Engineer: The target is a DUF3850 domain-containing protein from Bacillota, possibly just one domain of it: MISVKGDDFKMAEHTRHKLKIKEDFANAIITGDKNFEIRKNDRGFQRGDLIEFVVVDDKGVAHHHEIDEYIYKINYVMNGYGLKNGYVVFGIEDVFK

The starting binder is an antibody Fv: VH: QVQLVQSGAEVKKPGSSVKVSCKASGGTISNSPVSWVRQAPGQGLEWMGWIYPIKGKTNYAQKFQGRVIITADESSNTAYMELNSLKSEDTAVYYCAKRNFYDYSNGNYVRIYAFQIWGQGTMVTVSS VL: DIVLTQTPLSLPVSLGDQASISCRSSQSVVDYNGFNRVHWYLQKPGQSPKLLIYKAEYRDSGVPDRFSGSGSGTDFTLKISRVEAEDLGVYFCSQKVVPSYVTFGAGTKLELK

Here is the predicted structure of the unmutated complex.
């Protein structure tokens, strides 16, 4: 039997980021094919921060998606290596895996 | 394993509201969505919506939009379903349900997208 | 909304019979990973539903191997190789593929002749 430790339950001390995402990227995150994001670091993304995705269409209108049932945690952050200045790549994992 | 215990049966008049509670024990309410499903006497199951407590996000079945409010209180480990403007056809047993948190298999996490955990049900009777 | 149609609605049996229950969806319930997002529940009289089969073919923990699920796309079947008294009740199929809405079939009552 797998149990979830309570340290993730105390997430009030982590910054929560709501990020817009296109459906095909959200699909890839759900399947596990995509476990990262490349973003302008305008929010100070840090390891341990939480990510809530909102799927939007081409007009920027939010709509329901399976990813609404999940919350993610940043587990790795990197810059440089050919990324534009001010951009980061960060890895994500399901908070309650 | 998480267990879900619901509030007791209620008798309501048409036009009133009901609020049913669903308290988790043996684990957290917060780690996955809590769904509400109802069953009229002698009828099938009808999904009403869910809340994901840690996000505060809700999703309602179209039939119940505008009449149902699903909430959660993480500090009491309890989810709630409130149904407004009750009619006789709202007479039903109301269940809360959750998926279990990951099922580990063959060294990999396996996600089960089904309701493994159900409350005992709350009978709501709407009569004049 | 995806409509699930179960047949038959009532299935009279004798103990020891084989039983077969069909669930047909109005559109594909295959997810991005190729899994069929159809699940089977048993509700015994006076009880909450209990999960039997998830993702069309996988038995939940503790479910006897006389229960099996099969099918793909839109057509799904639950089979019981030898019906026992504790198997009597109402069987529901459900789906949760896209959008994030859950729907259920109308149920199939497995009952003694």
């Amino acid at each position: 039997m797998i149990s979830v430790k309570g340290d993730d339950f105390k997430m009030a001390e982590h910054t929560r980021h709501k990020l817009k995402i296109k459906e095909d990227f959200a699909n890839a995150i759900i399947t596990g094919d995509k476990n990262f994001e490349i973003r302008k670091n305008d929010r100070g993304f840090q390891r341990g921060d939480l990510i809530e995705f909102v799927v939007v269409d081409d007009k920027g209108v939010a709509h329901h998606h399976e990813i609404d049932e999940y919350i993610y945690k940043i587990n790795y952050v990197m810059n440089g290596y050919g990324l534009k200045n001010g951009y980061v790549v960060f890895g994500i994992e399901d908070v309650f895996k | 394993q998480v267990q879900l215990v619901q509030s007791g049966a209620e008798v309501k008049k048409p036009g009133s509201s009901v609020k049913v509670s669903c308290k988790a024990s043996g684990g957290t309410i917060s780690n996955s969505p809590v769904s509400w499903v109802r069953q009229a006497p002698g009828q099938g199951l009808e999904w009403m919506g869910w809340i994901y407590p840690i996000k505060g996000k809700t999703n309602y079945a179209q039939k119940f939009q505008g009449r149902v409010i699903i909430t959660a209180d993480e500090s009491s480990n309890t989810a709630y379903m409130e149904l407004n403007s009750l009619k006789s056809e709202d007479t039903a047993v109301y269940y809360c349900a959750k998926r279990n948190f990951y099922d580990y298999s063959n060294g990999n996490y396996v996600r089960i997208y089904a309701f493994q955990i159900w409350g005992q049900g709350t009978m709501v009777t709407v009569s004049s | 909304d995806i409509v699930l149609t179960q047949t038959p609605l009532s299935l009279p049996v004798s103990l020891g019979d084989q039983a077969s229950i069909s669930c047909r969806s109005s559109q594909s319930v295959v997810d991005y990973n190729g899994f069929n997002r159809v699940h089977w529940y048993l509700q015994k009289p006076g009880q909450s539903p209990k999960l039997l089969i998830y993702k069309a073919e996988y038995r939940d923990s503790g479910v006897p191997d006389r229960f099996s699920g099969s099918g793909s796309g839109t057509d799904f079947t639950l089979k019981i190789s030898r019906v026992e008294a504790e198997d009597l009740g109402v069987y529901f199929c459900s789906q949760k593929v896209v959008p994030s809405y859950v729907t259920f079939g109308a149920g199939t009552k497995l009952e003694l002749k």

Where does it sit?

Analyst: Its loops cover an acidic helical stretch at E66, D68 and E69, the neighboring Y70 and I71, and the end of the chain around D94, F96 and K97. The light chain also reaches N27 and T31 on another helix. H: and L: mark the binder's heavy and light chains, each numbered sequentially, and unprefixed residues belong to the target. Every structure and binding effect here is a prediction, not a measurement.

Engineer: What does H:Y52F do? That tyrosine in CDR-H2 lies against E69 and Y70.

Analyst: It is predicted to strengthen binding, and it carries forward. Phenylalanine keeps both contacts, so the ring seems to be what counts. Removing the hydroxyl may spare the cost of burying a polar group.

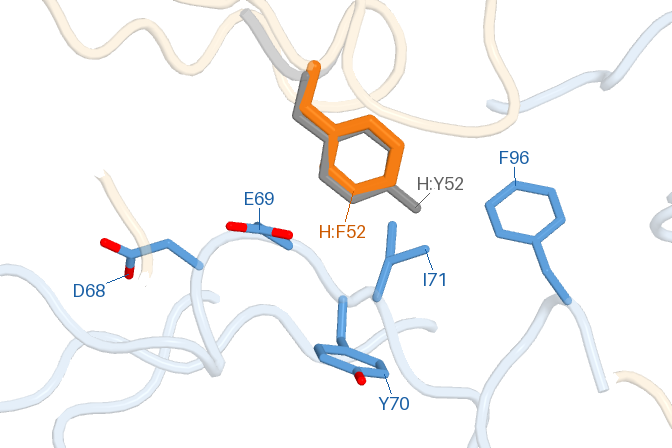
H:Y52F near D68, E69, Y70 and I71, with the old side chain gray, the new one orange and target residues blue. Here and below, any dashes link polar atoms that lie close in one sampled model; the description keeps to bonds found in a majority of the models.

Engineer: How about H:K55Y+L:P99H? The lysine touches E52 and hydrogen-bonds to the backbone of D68 and Y70, while the CDR-L3 proline meets H65 and E66.

Analyst: The pair is expected to hurt badly compared with the best design so far. No reliable binding arrangement emerges. Tyrosine probably cannot reproduce the lysine's backbone bonds, though either substitution could be responsible.

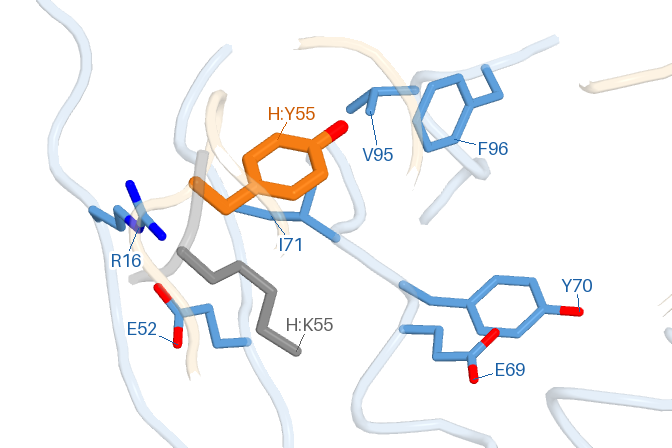
H:K55Y with E52, E69, Y70 and I71.

Engineer: And H:N31H+H:R111F? The CDR-H1 asparagine touches F96, and the CDR-H3 arginine rests on Y70 and forms a salt bridge with D94.

Analyst: Predicted binding hardly changes, so neither is kept. The binder shifts, bringing the histidine to V95 and the phenylalanine to G32. H:R99 switches its salt bridge from E69 to D94, which may compensate for the missing arginine.

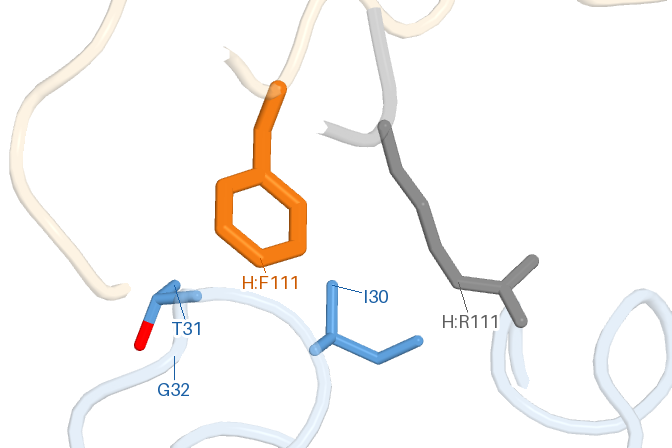
H:R111F near I30, T31 and G32, with the old binder laid onto the new pose.

Engineer: What about H:Y113K, where the CDR-H3 tyrosine hydrogen-bonds to E66 and Y70?

Analyst: It is expected to make little difference, and the tyrosine stays. Lysine forms a salt bridge with E66 and still bonds to Y70, apparently trading one polar interaction for another of similar worth.

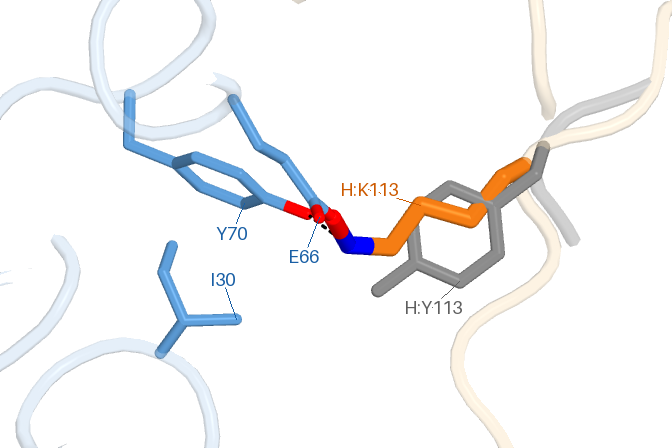
H:Y113K with I30, E66 and Y70.

Engineer: Take H:F52L+H:N59R. The ring sits against E69 and Y70, and the CDR-H2 asparagine only grazes H64.

Analyst: Together they are predicted to weaken binding and are dropped. Leucine reaches the same residues and arginine leans on H64, but H:K55 loses its bond to Y70 and H:Y109 leaves K97. A flat ring may support the loop better, although the leucine's effect is not isolated.

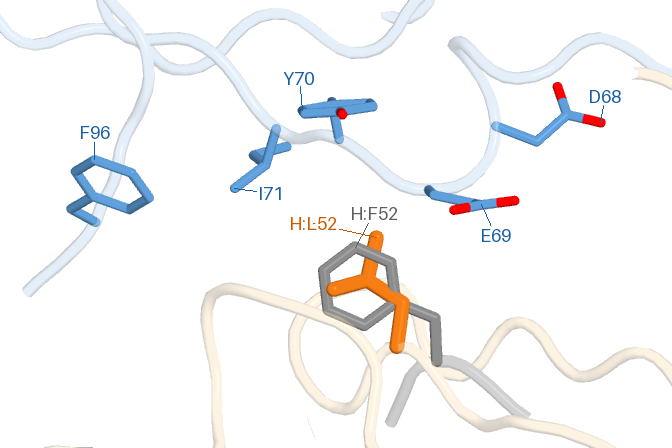
H:F52L with D68, E69, Y70 and I71.

Engineer: What happens with H:I54K+L:S100R? The CDR-H2 isoleucine contacts F9, M11 and F96, and its backbone bonds to R16. The CDR-L3 serine brushes H64.

Analyst: This mutant is predicted to weaken binding sharply and is discarded. Its placement is too uncertain to read contacts from. A charge among nonpolar groups could be the trouble, as could arginine's bulk near H64.

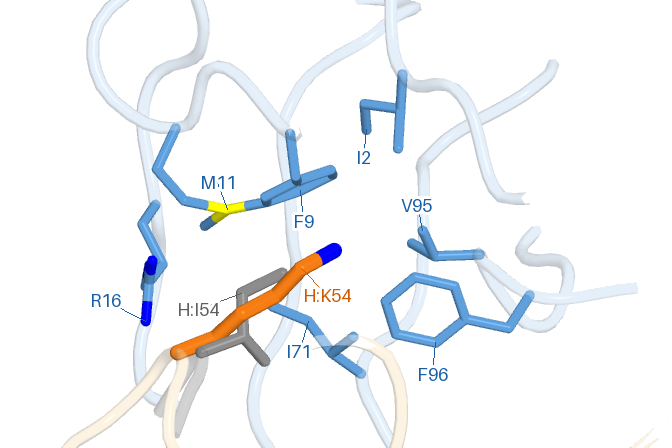
H:I54K near F9, M11, R16 and F96, with the mutant laid onto the earlier design's pose.

Engineer: And H:I54K alone, replacing that same isoleucine?

Analyst: It is expected to hurt, though less severely, so isoleucine remains. Lysine keeps the backbone bond to R16 and touches I71 but gives up F9, M11 and F96. A positive charge likely suits this greasy spot beside an arginine poorly. The comparison also suggests that L:S100R adds harm in the pair.

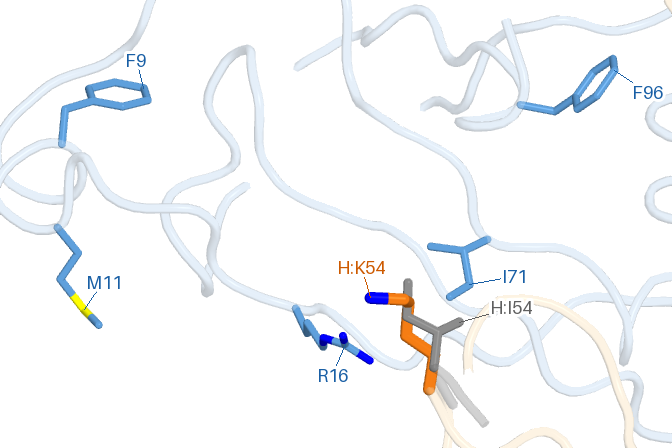
H:I54K with F9, M11, R16, I71 and F96.

Engineer: Consider H:N31W+H:P33Y+H:I54W+L:Y32V. In order, the old residues touch F96, then E69, then F9, M11, F96 and R16, and finally N27.

Analyst: The set is expected to hurt a great deal, and none of it is kept. Both tryptophans reach M11 and I71, the tyrosine meets E69, and valine touches N27, I30 and E66. But the binder moves, H:W50 loses E69, H:F52 loses Y70, and L:D31 comes close to the like-charged E66. So much added bulk may pry the existing interface apart.

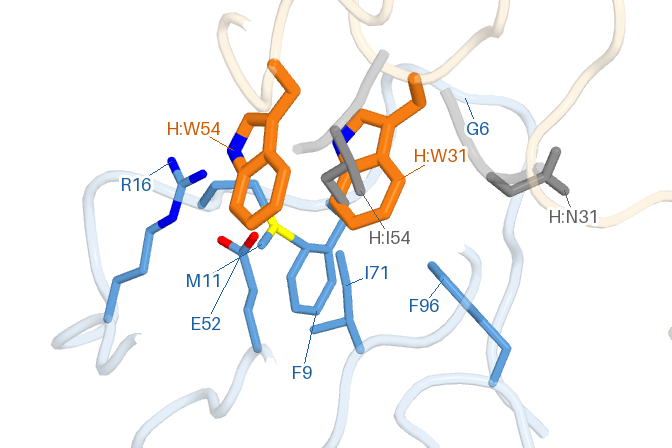
H:I54W and H:N31W with F9, M11, R16, I71 and F96.

Engineer: What of L:Y32L+L:V98H? The CDR-L1 tyrosine touches N27, while the CDR-L3 valine has no lasting contact.

Analyst: These are predicted to strengthen binding, and both join the best design so far. Leucine reaches I30 and T31 as well as N27, whereas the histidine makes no consistent contact. A closer nonpolar fit against that helix is plausible, but an indirect contribution from the histidine remains possible.

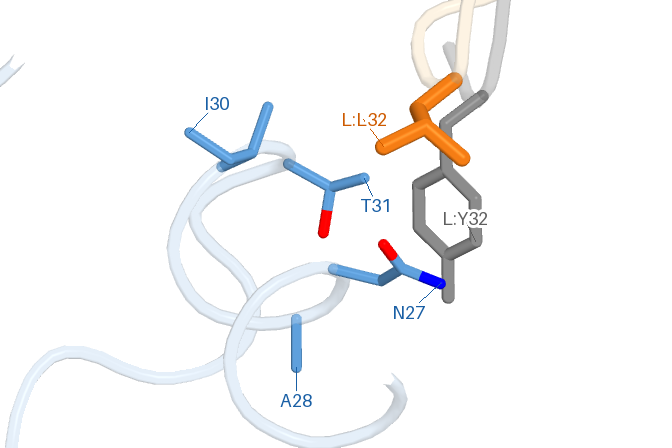
L:Y32L with N27, A28, I30 and T31.

Engineer: In that design, L:P99 just skims E66. What does L:P99V do?

Analyst: Predicted binding is essentially unchanged, so proline stays. Valine lies against H64, H65 and E66, but extra contact with this polar stretch seems to be worth little.

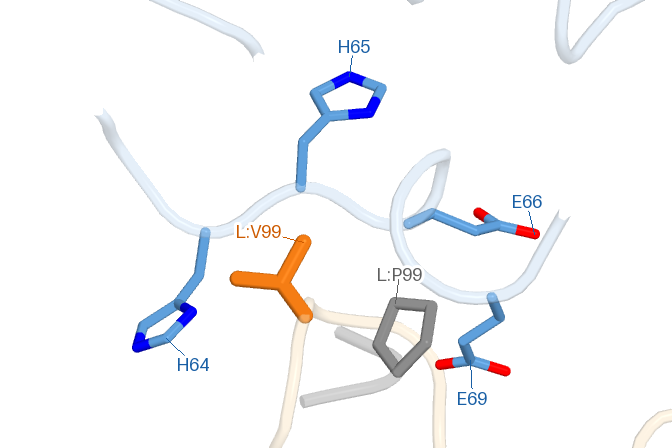
L:P99V with H64, H65 and E66.

Engineer: How does H:N31Y+H:I54K+L:L32E+L:S100A fare? The asparagine and isoleucine both touch F96, and the latter also bonds to R16. The leucine covers N27, I30 and T31, and the serine meets H64.

Analyst: It is predicted to weaken binding greatly and is set aside. In a shifted pose, tyrosine meets I71 and V95, lysine touches I71, glutamate keeps only N27, and alanine loses H64. The H:R111 bridge to D94 also breaks. Replacing nonpolar side chains with charges is a likely cause, consistent with H:I54K alone.

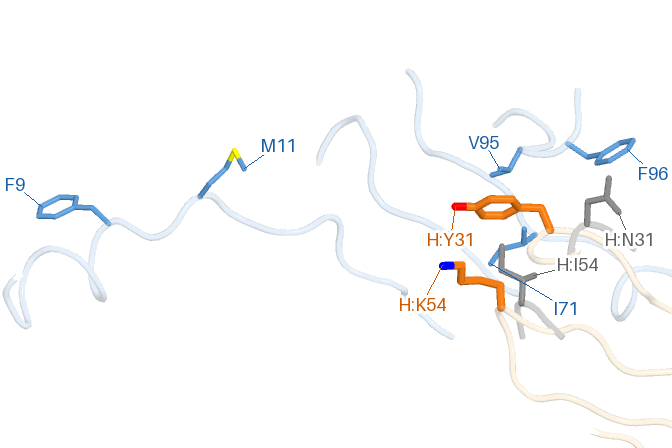
H:I54K and H:N31Y with M11, I71, V95 and F96.

Engineer: Then H:N31Y+H:R99K? The asparagine touches F96, and the CDR-H3 arginine lies against E69 and pairs with its charge.

Analyst: This pair is expected to help, and both carry forward. Tyrosine spreads across M11, I71, V95 and F96, lysine preserves the E69 salt bridge, and H:S32 gains F96 as H:F52 and H:I54 lose it. Covering the nonpolar patch with a ring looks useful, though the two effects cannot be separated.

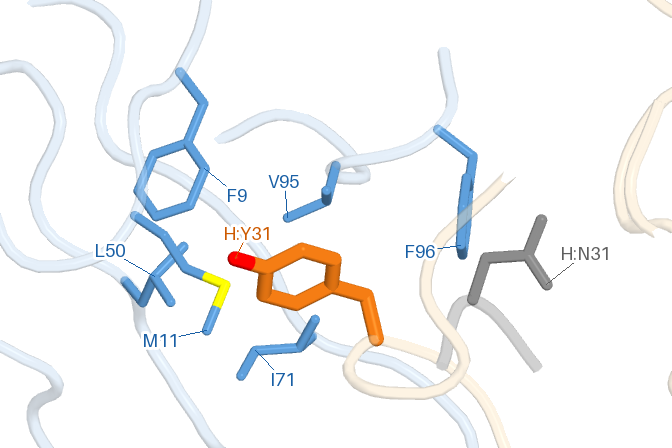
H:N31Y with M11, I71, V95 and F96.

Engineer: What about H:P33R+L:K96N? The CDR-H1 proline sits against E69, which the CDR-L3 lysine touches only lightly.

Analyst: Binding is predicted to weaken substantially, so both are dropped. Arginine gains a salt bridge with E69, and asparagine makes no stable contact. Meanwhile, H:W50 loses D68 and E69, H:K57 loses D68, and L:D31 approaches E66. The long arginine may displace its neighbors, costing more than its bridge returns.

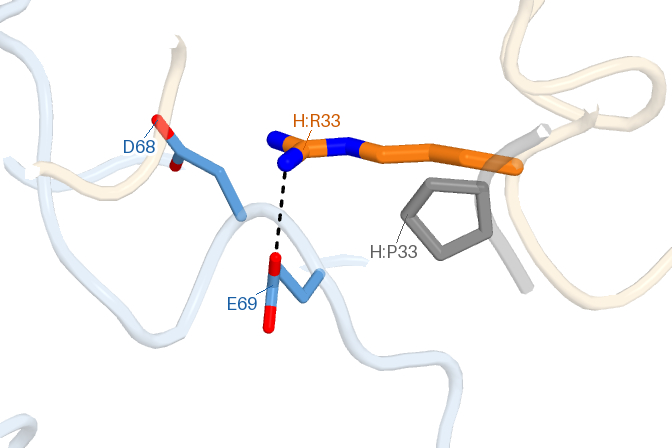
H:P33R with D68 and E69.

Engineer: Take H:Y104T+H:Y113H+L:N33S+L:K96T. H:Y104 has no persistent contact, H:Y113 now only brushes E66 and Y70, L:N33 touches T31, and L:K96 grazes E69.

Analyst: The combination is predicted to strengthen binding and becomes the best design so far. Neither threonine holds a contact, histidine skims E66 and Y70, and serine skims I30 and T31. H:R111 regains its D94 bridge, and L:L32 regains I30 while losing T31. Smaller residues at the rim may let others settle, but the contacts offer no clear explanation.

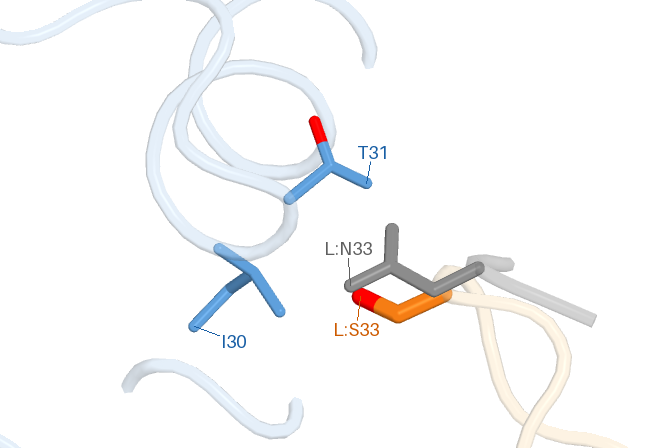
L:N33S with I30 and T31.

Engineer: And H:Y31N+H:R111K+L:L32Y+L:S33N? The tyrosine covers I71, V95 and F96, and the arginine holds Y70 and D94. The leucine meets N27 and I30, and the serine brushes I30 and T31.

Analyst: They are expected to hurt heavily and are not adopted. The binder shifts. Lysine retains Y70 and the D94 bridge, but the three restored starting residues reach only F96, N27 and T31, respectively. Reduced nonpolar coverage on both sides of the site may explain the drop.

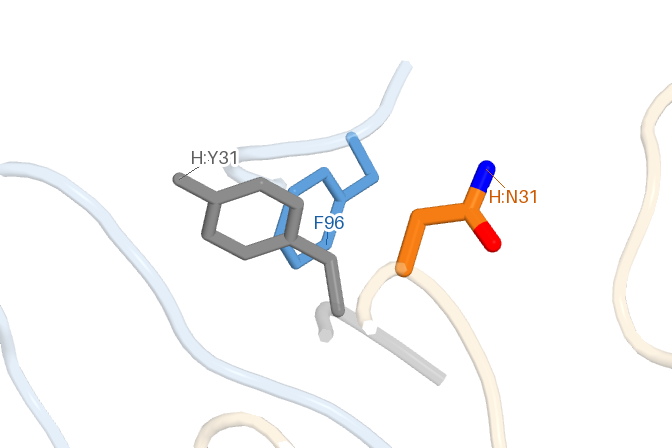
H:Y31N beside F96, with the old binder laid onto the new pose.

Engineer: What does L:L32M do, given that leucine touches N27 and I30?

Analyst: It is expected neither to help nor to hurt appreciably, so leucine stays. Methionine keeps both contacts and adds T31, suggesting that either medium-sized nonpolar side chain fits.

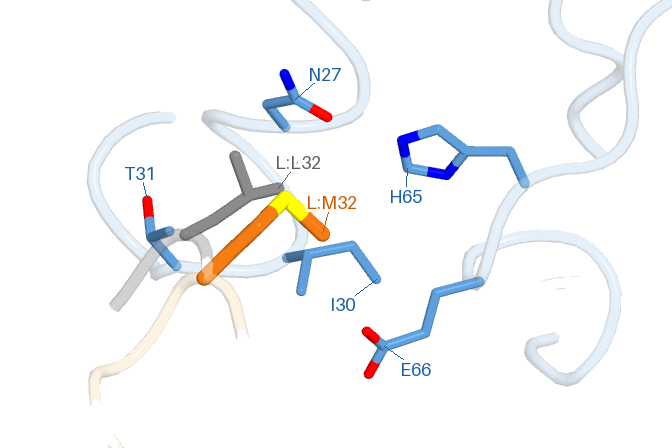
L:L32M with N27, I30 and T31.

Engineer: How about H:Y31S+H:P33E+H:Y109M+H:R111L? In order, these replace residues touching I71, V95 and F96, then E69, then F96 and K97, and finally Y70 and D94.

Analyst: The mutant is predicted to weaken binding drastically and is discarded. It finds no dependable position on the target. It removes rings near F96, takes away D94's charge partner and puts an acid beside E69, any of which could contribute.

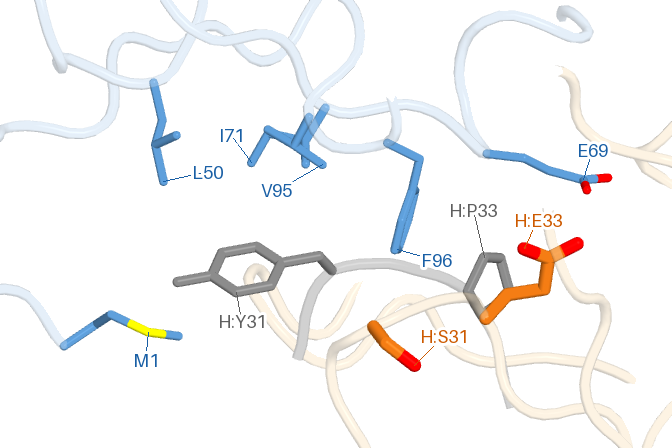
H:Y31S and H:P33E near E69, I71, V95 and F96, with the mutant laid onto the earlier design's pose.

Engineer: What about H:K55N+L:P99N? The lysine touches E52 and bonds to the D68 and Y70 backbone, while the proline meets H64 and H65.

Analyst: These are expected to hurt and are not kept. H:N55 hydrogen-bonds to E52 but loses the backbone bonds, and L:N99 retains only H64. H:K57 gains a bridge with D68, apparently too little to compensate. Lysine's reach may matter, though the proline changes too.

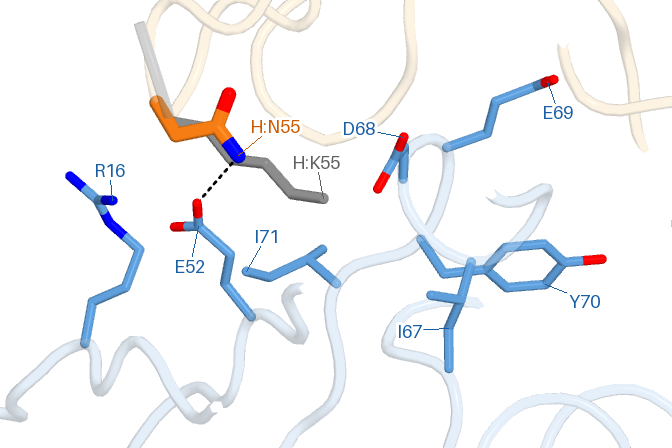
H:K55N with E52, D68 and Y70.

Engineer: Which design comes out best overall?

Analyst: The one carrying H:N31Y+H:Y52F+H:R99K+H:Y104T+H:Y113H+L:Y32L+L:N33S+L:K96T+L:V98H. It is predicted to bind far more strongly than the start, with a confidently modelled interface.

Its sequence is: VH: QVQLVQSGAEVKKPGSSVKVSCKASGGTISYSPVSWVRQAPGQGLEWMGWIFPIKGKTNYAQKFQGRVIITADESSNTAYMELNSLKSEDTAVYYCAKKNFYDTSNGNYVRIHAFQIWGQGTMVTVSS VL: DIVLTQTPLSLPVSLGDQASISCRSSQSVVDLSGFNRVHWYLQKPGQSPKLLIYKAEYRDSGVPDRFSGSGSGTDFTLKISRVEAEDLGVYFCSQTVHPSYVTFGAGTKLELK

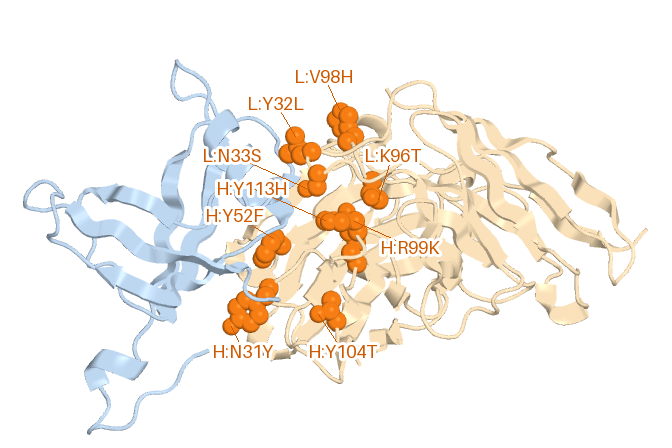
The whole final complex, with the target pale blue, the binder pale orange and side chains that differ from the start as orange spheres.

Engineer: So what does this target want from a binder?

Analyst: The predictions favor nonpolar coverage supported by well-placed positive charges. H:Y31 covers I71, V95 and F96, with H:F101 and H:Y109 also on F96. H:W50 and the hydroxyl-free H:F52 lie along the stretch from D68 to I71, beside a compact H:P33. Isoleucine is preferred over lysine at H:54, and leucine or methionine suits L:32, against N27 and I30.

For polar contacts, they favor H:K55 reaching the D68 and Y70 backbone, H:K99 pairing with E69 and L:R37 with E66. D94 keeps a positive partner in H:R111, although a rearranged pose can supply another.

They disfavor lysine at H:54 and, less certainly because those substitutions come in groups, large or charged residues at H:33, an acid at L:32, arginine at L:100, replacing H:K55, and adding several bulky rings at once. An extra contact or salt bridge offers little predicted benefit when it displaces the ones already there.